# Fitting an antibody Fv to a MerR family regulator

This site on a MerR family transcriptional regulator from Flavobacteriaceae mixes charged side chains with aromatic and aliphatic ones across helices and a loop. A binder has to cover the nonpolar surface while compensating lysines and glutamates for the water they lose. All structures and binding effects here are computational estimates that experiments would have to confirm.

Target: MELTNLISVQQFCKHYKVPVSFINQLQELELVEIITMEETLCFPKSQIKEVEKIIRLHYELQINLEGVDAIYSLLKRVETLQDEIVMLNNKLNFYENL

Starting Fv: VH: QVQLVQSGAEVKKPGSSVKVSCKASGGSFSNLFFHWVRQAPGQGLEWMGEILPEDGETDYNQRFKGRVTITADESTSTAYMELSSLRSEDTAVYYCARTVYIGGSGIIGIWGQGTLVTVSS VL: DIVMTQTPLSLSVTPGQPASISCRSSQSSVDGDFPPYLHWYLQKPGQSPQLLIYEASNRASGVPDRFSGSGSGTDFTLKISRVEAEDVGVYYCMQDSIDQYTFGQGTKLEIK

Here is the predicted structure of the unmutated complex.
């Protein structure tokens, strides 16, 4: 992980106006990857967009974090099934063109 | 729906203090940022400071450092602003406001009705 | 210290005509990967301020599409394509920085 690709939790929280406790809860649910750099808690800048989505679900739509975690689990499962459908379709097309 | 209802108008003498209340209803209180903004007659808006009620942490505009104290009471869902050593130029409408979340960002978006504080001798 | 400068400070517009308000910040609103932290508020006569535009260009809920915002860095603009009687009031830009919030001086919009 490159240092220029990290943002401090404190800086993020001040810009997005969310409590640090919210980020700690995301870490406990494994929804964000927290890295400690010289006693400063950070996370990858690549995750900013994902955390923005979680803020929308939690603060705008008032879904509790357990619900957010369930939503992300379901989305991952849908993605897996979609990939399997693509794979099966590719296999079917191969046999139909023999 | 979220509403912020502030205490009524006050008349104060120079050198005294004023404490304005802001009661929040219709939503969460403790994990949301609250702000105080004032507006002198015929003038613009001036941010005074903010608080996060769950831990009581505050940030203040340096212009008011030492004179403003912002507090919150989670049990009553009420934020307070106390301004001490009042001067005539502190005559203003004092607004409380709350962060709303739009597009994944917290932005000042809900305002109380304002409280007129008049400082005169 | 961040200073937000609005121009003009007063604007008188014939109904149906466009209006444009500029806001200049003495320091950039945000660095790097964050959205612009420049917002616009409208305070109608006798009312509390209300959010109009957030993050430079996005309309808040219920704001008519005749309002638009643009700009980046230190220079921002609010435009009203066709001014209506209900648009009267004072318009403020505000920069949300890490350490504080700073409002512009305000621009009073009146109908001719």
């Amino acid at each position: 992980m490159e240092l220029t690709n990290l943002i401090s939790v404190q800086q993020f929280c001040k810009h997005y106006k969310v409590p640090v406790s919210f980020i700690n809860q995301l870490q406990e649910l494994e929804l964000v990857e927290i890295i400690t750099m010289e006693e400063t808690l950070c996370f990858p800048k690549s995750q900013i967009k994902e955390v923005e989505k979680i803020i929308r679900l939690h603060y705008e739509l008032q879904i509790n974090l357990e619900g957010v975690d369930a939503i992300y689990s379901l989305l991952k499962r849908v993605e897996t099934l979609q990939d399997e459908i693509v794979m099966l379709n590719n296999k079917l097309n191969f046999y139909e063109n023999l | 729906q979220v509403q912020l209802v502030q205490s009524g108008a006050e008349v104060k003498k120079p050198g005294s203090s004023v404490k304005v209340s802001c009661k929040a209803s219709g939503g969460s209180f403790s994990n949301l940022f609250f702000h105080w903004v004032r507006q002198a007659p015929g003038q613009g808006l001036e941010w005074m400071g903010e608080i996060l009620p769950e831990d009581g942490e505050t940030d203040y505009n340096q212009r008011f450092k030492g004179r403003v104290t912002i507090t919150a009471d989670e049990s009553t869902s009420t934020a307070y602003m106390e301004l001490s050593s009042l001067r005539s130029e502190d005559t203003a409408v004092y607004y409380c406001a709350r962060t709303v979340y739009i597009g994944g960002s917290g932005i000042i978006g809900i305002w109380g009705q304002g409280t007129l504080v008049t400082v005169s001798s | 210290d961040i200073v937000m400068t609005q121009t003009p400070l007063s604007l008188s517009v014939t109904p149906g005509q466009p209006a444009s308000i500029s806001c200049r910040s003495s320091q950039s609103s945000v660095d790097g990967d964050f959205p612009p932290y420049l917002h616009w508020y409208l305070q109608k006569p006798g009312q509390s301020p209300q959010l109009l535009i957030y993050e430079a260009s996005n309309r808040a809920s219920g704001v008519p599409d005749r309002f638009s915002g643009s700009g980046s860095g230190t220079d921002f603009t609010l435009k009203i394509s066709r001014v209506e009687a209900e648009d009267v009031g004072v318009y403020y830009c505000m920069q949300d920085s890490i350490d504080q919030y700073t409002f512009g001086q305000g621009t009073k919009l009146e109908i001719k």

Numbering is sequential along each chain, not by an antibody scheme.

## 1. Heavy-chain F29Y and T99I

This pair is expected to enhance affinity over the start and becomes the working design. Position 29 has no stable target contact either way, and position 99 only grazes target K17. That lysine trades its salt bridge with heavy-chain E50 for one with light-chain D96, while heavy-chain F33 and D59 lose target V18 and K14, respectively. These changes do not clearly explain the gain.

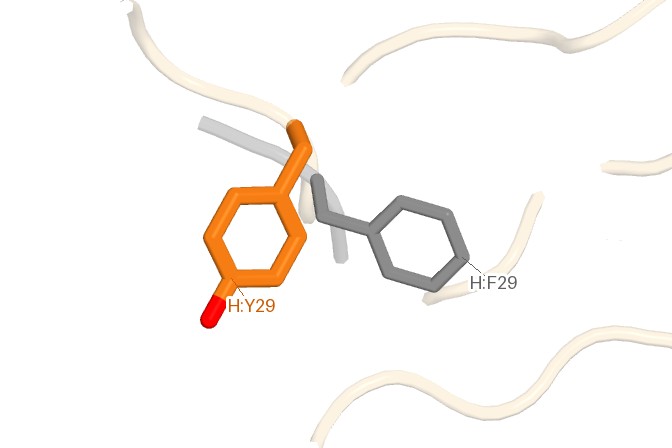
Heavy-chain F29Y, with the old side chain gray and the new orange; target residues, blue in close-ups, are too distant to appear here. Dashes in these pictures mark polar contacts in a single prediction; the text follows the consensus of the predictions, so the two can differ.

## 2. Heavy-chain I99D and light-chain V30T

The combination is predicted to be severely damaging and is dropped. Beforehand, heavy-chain I99 grazes target K17 and light-chain V30 has no stable contact. The mutant cannot be placed reliably, so the cost of desolvating aspartate is only a possible cause.

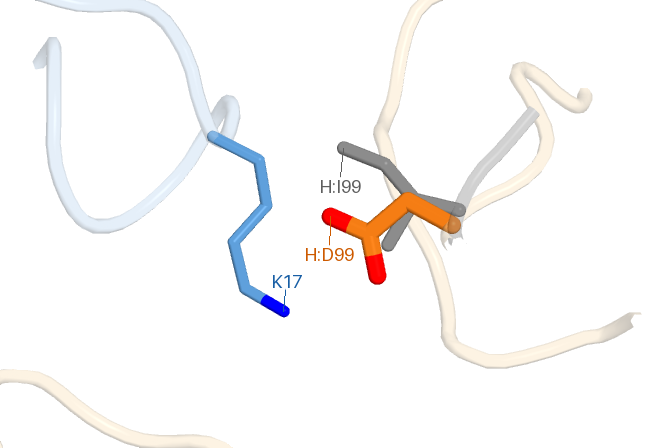
Heavy-chain I99D beside target K17.

## 3. Heavy-chain Y101V

Valine is predicted to be tolerated, with no gain, so tyrosine stays. Packing against target I55, Y59 and E60 survives, while the V18 contact and the hydrogen bond to the K17 backbone go. That bond appears dispensable in this setting.

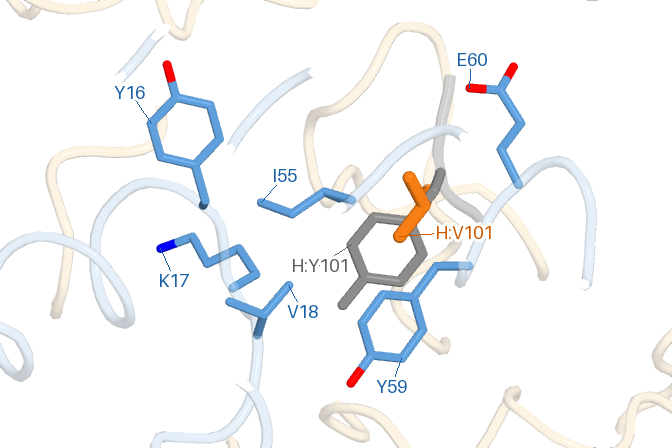
Heavy-chain Y101V among target K17, V18, I55, Y59 and E60.

## 4. Heavy-chain I99Q and light-chain V30L

These mutations are expected to reduce affinity, and neither is kept. Glutamine lies against target K17 more fully than isoleucine does, while light-chain position 30 still lacks a stable contact. An amide enclosed without good hydrogen-bond partners could be costly, but the two effects are not separated.

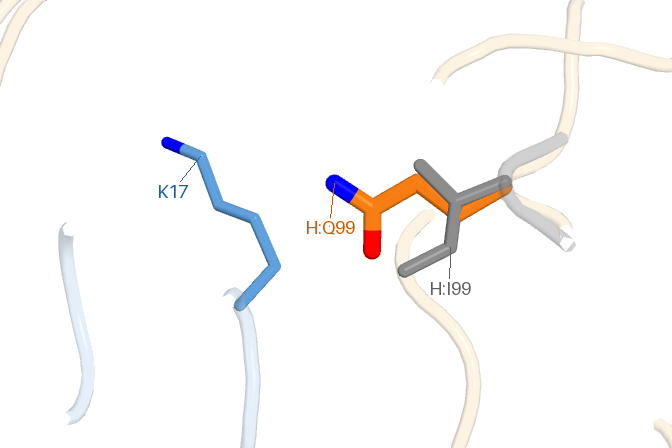
Heavy-chain I99Q next to target K17.

## 5. Heavy-chain F33Y and I102L, light-chain Y37T and I98L

Predicted to be advantageous together, all four enter the working design. On the light chain, L98 adds target H15 to the existing K14 contact, while T37 gives up tyrosine's hydrogen bond and most of its packing with H15. On the heavy chain, position 33 still rests against target K17, and 102 still grazes E60. Leucine's different branching may suit the K14/H15 surface, though no single mutation can take the credit.

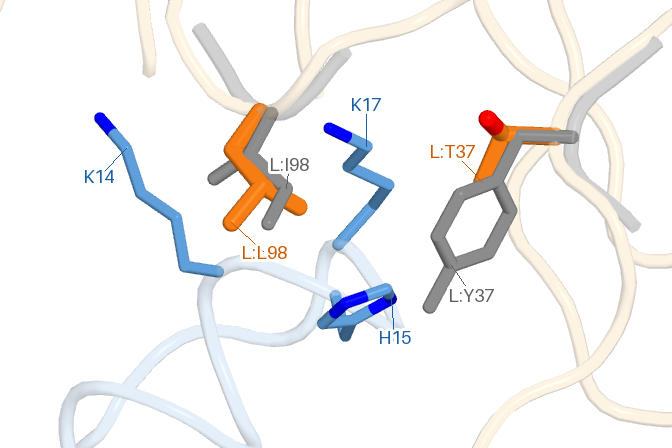
Light-chain I98L and Y37T with target K14, H15 and K17.

## 6. Light-chain Y101W

Tryptophan here is expected to reduce affinity and is rejected. The tyrosine hydrogen-bonds to target K17, whereas the indole only lies against it. A hydroxyl can accept a hydrogen bond from lysine and the indole nitrogen cannot, which plausibly explains the loss.

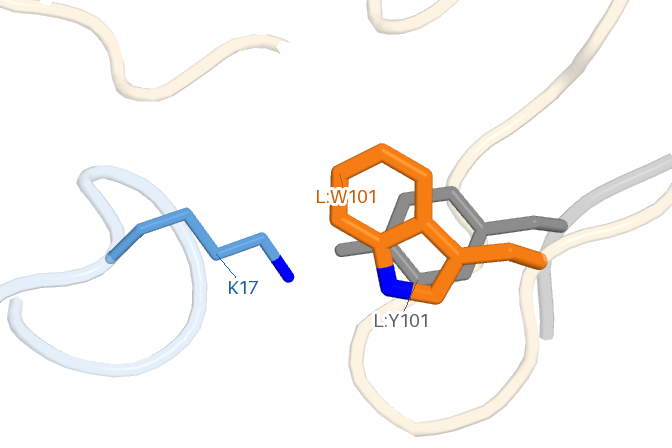
Light-chain Y101W beside target K17.

## 7. Heavy-chain Y29K

Predicted affinity is essentially unchanged, and Y29 remains. Tyrosine only brushes target Y59 and Q62, and lysine finds no lasting partner, suggesting that this side chain contributes little directly.

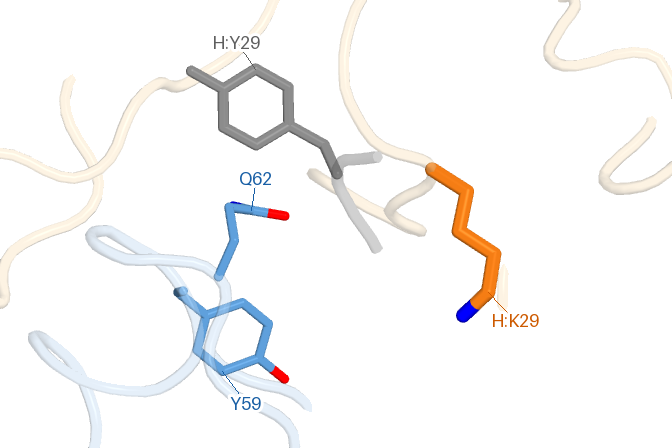
Heavy-chain Y29K near target Y59 and Q62.

## 8. Heavy-chain Y101L and light-chain P35W

A large reduction in affinity is expected, so both are discarded. In the working design, heavy-chain Y101 bonds to the target K17 backbone and covers V18, I55, Y59 and E60, while light-chain P35 skims target Y16 and E52. The mutant has no reliable binding geometry. Since valine is tolerated at heavy-chain 101, replacing the loop-constraining proline is a reasonable suspect, but leucine may also fit poorly.

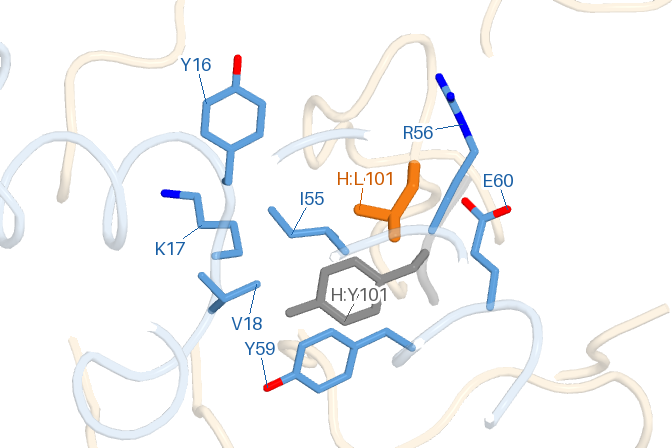
Heavy-chain Y101L amid target K17, V18, I55, Y59 and E60.

## 9. Heavy-chain G106A

The added methyl group is expected to enhance affinity and is carried forward. Glycine's backbone hydrogen bond to target Y16 gives way to alanine packing against K17, and heavy-chain Y101 now bonds to the Y16 backbone. Target K17 also gains packing from heavy-chain I99 and switches its salt bridge from light-chain D96 back to heavy-chain E50. The likely benefit is a snugger enclosure of the lysine's hydrocarbon stem, with its charge still paired.

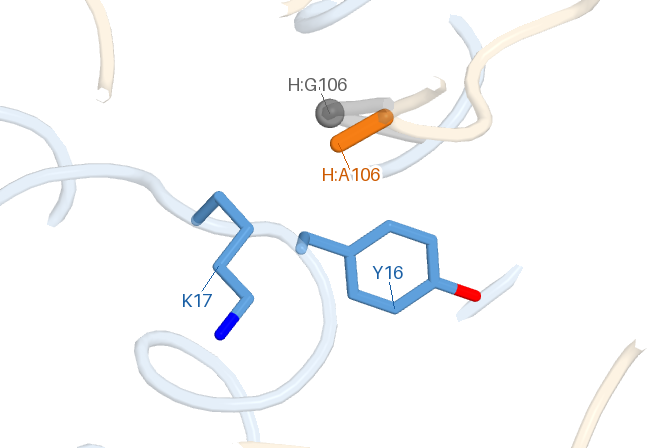
Heavy-chain G106A with target Y16 and K17.

## 10. Heavy-chain L32G, I99T and G103R, light-chain L98I

This candidate is predicted to be strongly damaging and is set aside. Heavy-chain position 32 loses target Y59, and 99 loosens from K17, although R103 keeps the backbone bond to E60. Light-chain position 98 loses its packing with target K14 and H15 and its backbone bond to K17. Several nonpolar contacts vanish at once, so the penalty may be shared.

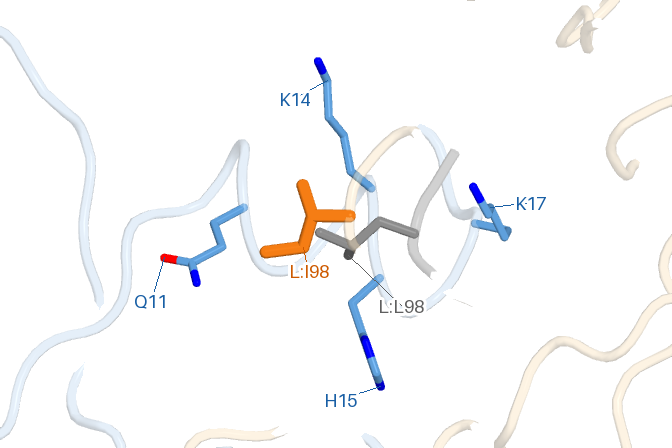
Light-chain L98I near target Q11, K14, H15 and K17.

## 11. Heavy-chain Y33H

Histidine is expected to reduce affinity, so tyrosine is retained. It still lies against target K17 and even adds a hydrogen bond to that backbone, but light-chain F34 loses target F12. The new bond may not repay the desolvation and lost packing.

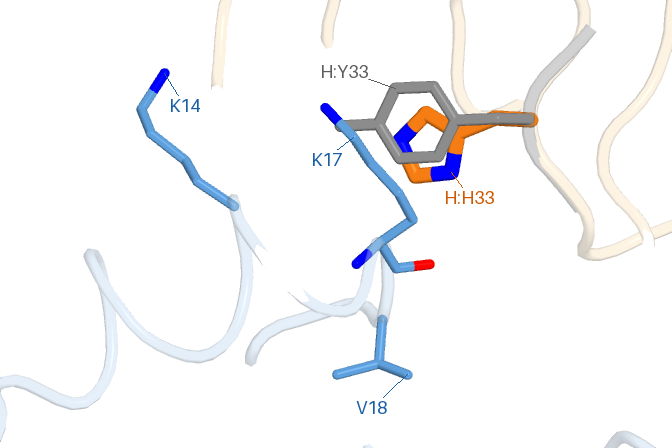
Heavy-chain Y33H with target K14, K17 and V18.

## 12. Heavy-chain S105P

The prediction is neutral, and proline is not adopted. Serine grazes target E52, whereas proline meets H15 and Y16 as the Fv repositions. New heavy-chain contacts include N31 with target Y59 and an R98 salt bridge to E60, but heavy-chain L52 and E54 let go of the target's P19/S21 patch. Gains and losses seem to cancel.

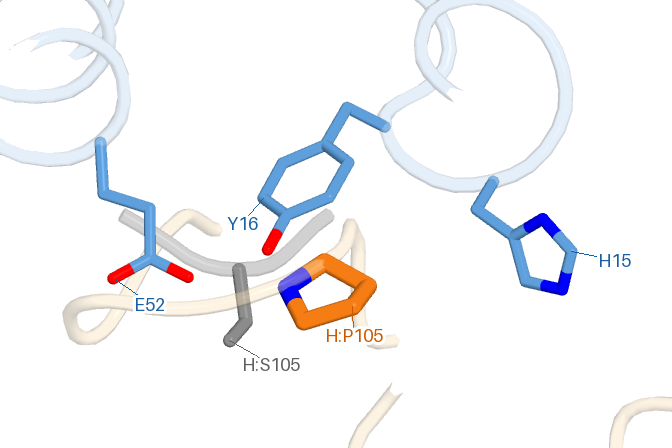
Heavy-chain S105P near target H15, Y16 and E52.

## 13. Heavy-chain L32V

This mutation is predicted to be severely damaging, and leucine stays. Leucine rests against target Y59, which the shorter valine apparently cannot reach. Heavy-chain S28, I99 and Y101 also lose interactions with target Q62, K17 and Y16, respectively, suggesting that L32 helps seat the wider interface.

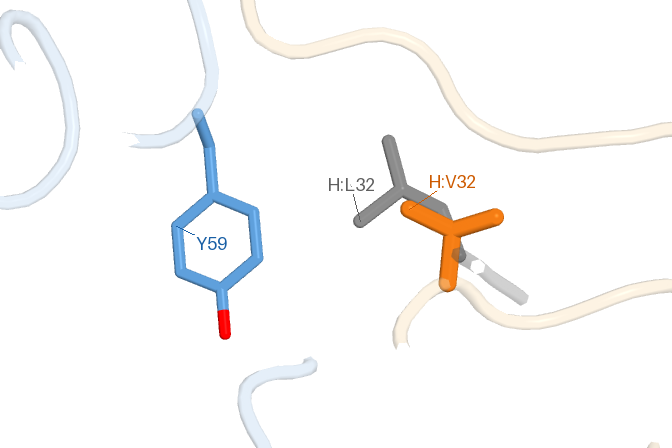
Heavy-chain L32V beside target Y59.

## 14. Heavy-chain L32G, Y33H and L52Q, light-chain Q100L

Affinity is expected to fall sharply, so none is kept. On the heavy chain, G32 loses target Y59, H33 maintains contact with K17, and Q52 only skims the loop where leucine covers P19. Heavy-chain E54 loses P19 too, and light-chain position 100 has no stable contact either way. The result agrees with the single mutations at 32 and 33, leaving the share of L52Q uncertain.

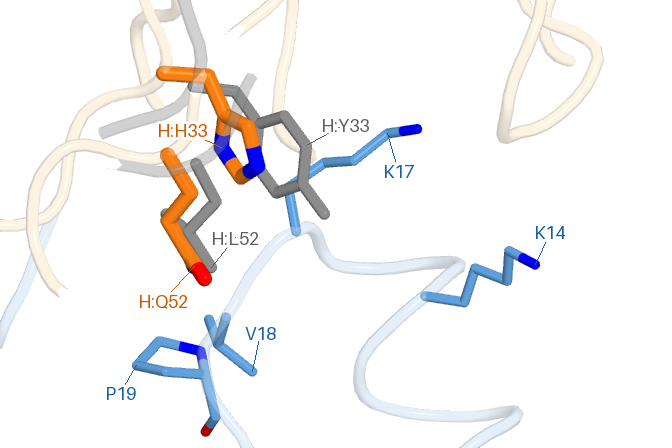
Heavy-chain L52Q and Y33H with target K14, K17, V18 and P19.

## 15. Heavy-chain Y33N and G103H

The pair is predicted to be tolerated, leaving the working design as it is. Asparagine still contacts target K17, and histidine adds a hydrogen bond to target R56 while preserving the backbone bond to E60. Heavy-chain L52 and A106 gain packing as well. A ring at 33 thus seems optional here, though the added contacts may mask a cost.

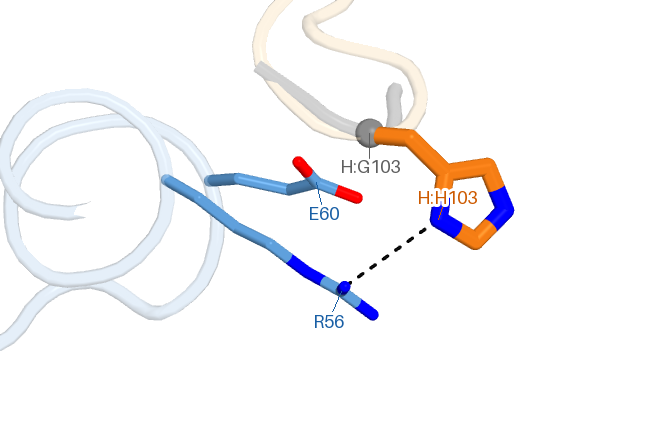
Heavy-chain G103H beside target R56 and E60.

## 16. Heavy-chain L102I and G103Y

Reduced affinity is predicted, and both are dropped. Position 102 still grazes target E60, while tyrosine keeps the backbone bond to E60 and leans against R56. Elsewhere, light-chain F34 and L98 lose target F12 and K14, respectively, which may outweigh the local gain.

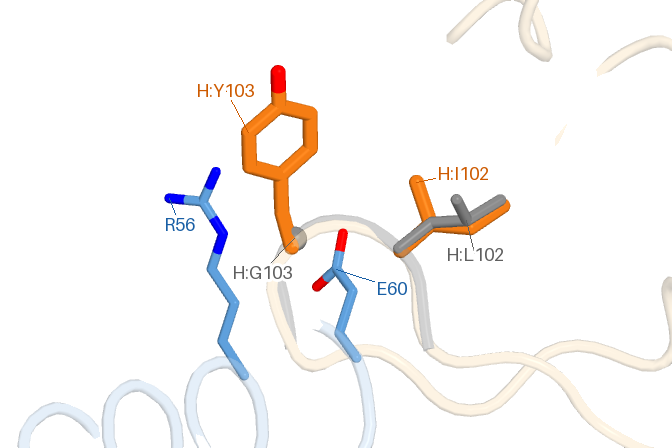
Heavy-chain G103Y and L102I with target R56 and E60.

## The resulting design

Candidate 9 is the best overall, carrying heavy-chain F29Y, F33Y, T99I, I102L and G106A with light-chain Y37T and I98L. It is expected to have much higher affinity than the start, although its modelled interface is only moderately confident.

Final Fv: VH: QVQLVQSGAEVKKPGSSVKVSCKASGGSYSNLYFHWVRQAPGQGLEWMGEILPEDGETDYNQRFKGRVTITADESTSTAYMELSSLRSEDTAVYYCARIVYLGGSAIIGIWGQGTLVTVSS VL: DIVMTQTPLSLSVTPGQPASISCRSSQSSVDGDFPPTLHWYLQKPGQSPQLLIYEASNRASGVPDRFSGSGSGTDFTLKISRVEAEDVGVYYCMQDSLDQYTFGQGTKLEIK

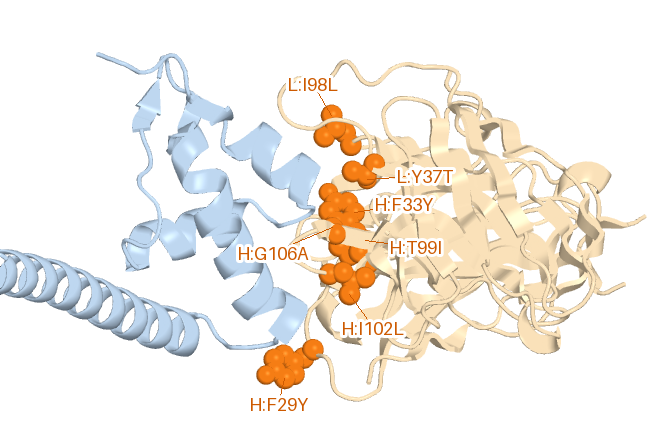
The final complex, with the target pale blue, the binder pale orange and side chains that differ from the start as orange spheres.

## What this target wants

The predictions favor surrounding target K17 with both packing and polar partners: heavy-chain Y33, I99 and A106 against it, heavy-chain E50 for its charge, and light-chain Y101 for a hydrogen bond. They also strongly favor leucine's reach from heavy-chain 32 to target Y59.

The best model covers target P19 with heavy-chain L52, K14 and H15 with light-chain L98, and the patch around F12 with light-chain F34, though none is tested alone. Heavy-chain 101 accepts tyrosine or valine against target I55 and Y59. Heavy-chain 103 holds target E60 through its backbone, so glycine appears sufficient.

The predictions argue against shortening heavy-chain L32, histidine at heavy-chain 33 and tryptophan at light-chain 101. Polar replacements for heavy-chain I99 also fare poorly, though only combinations test them. An extra local contact is best weighed against what the rest of the interface loses.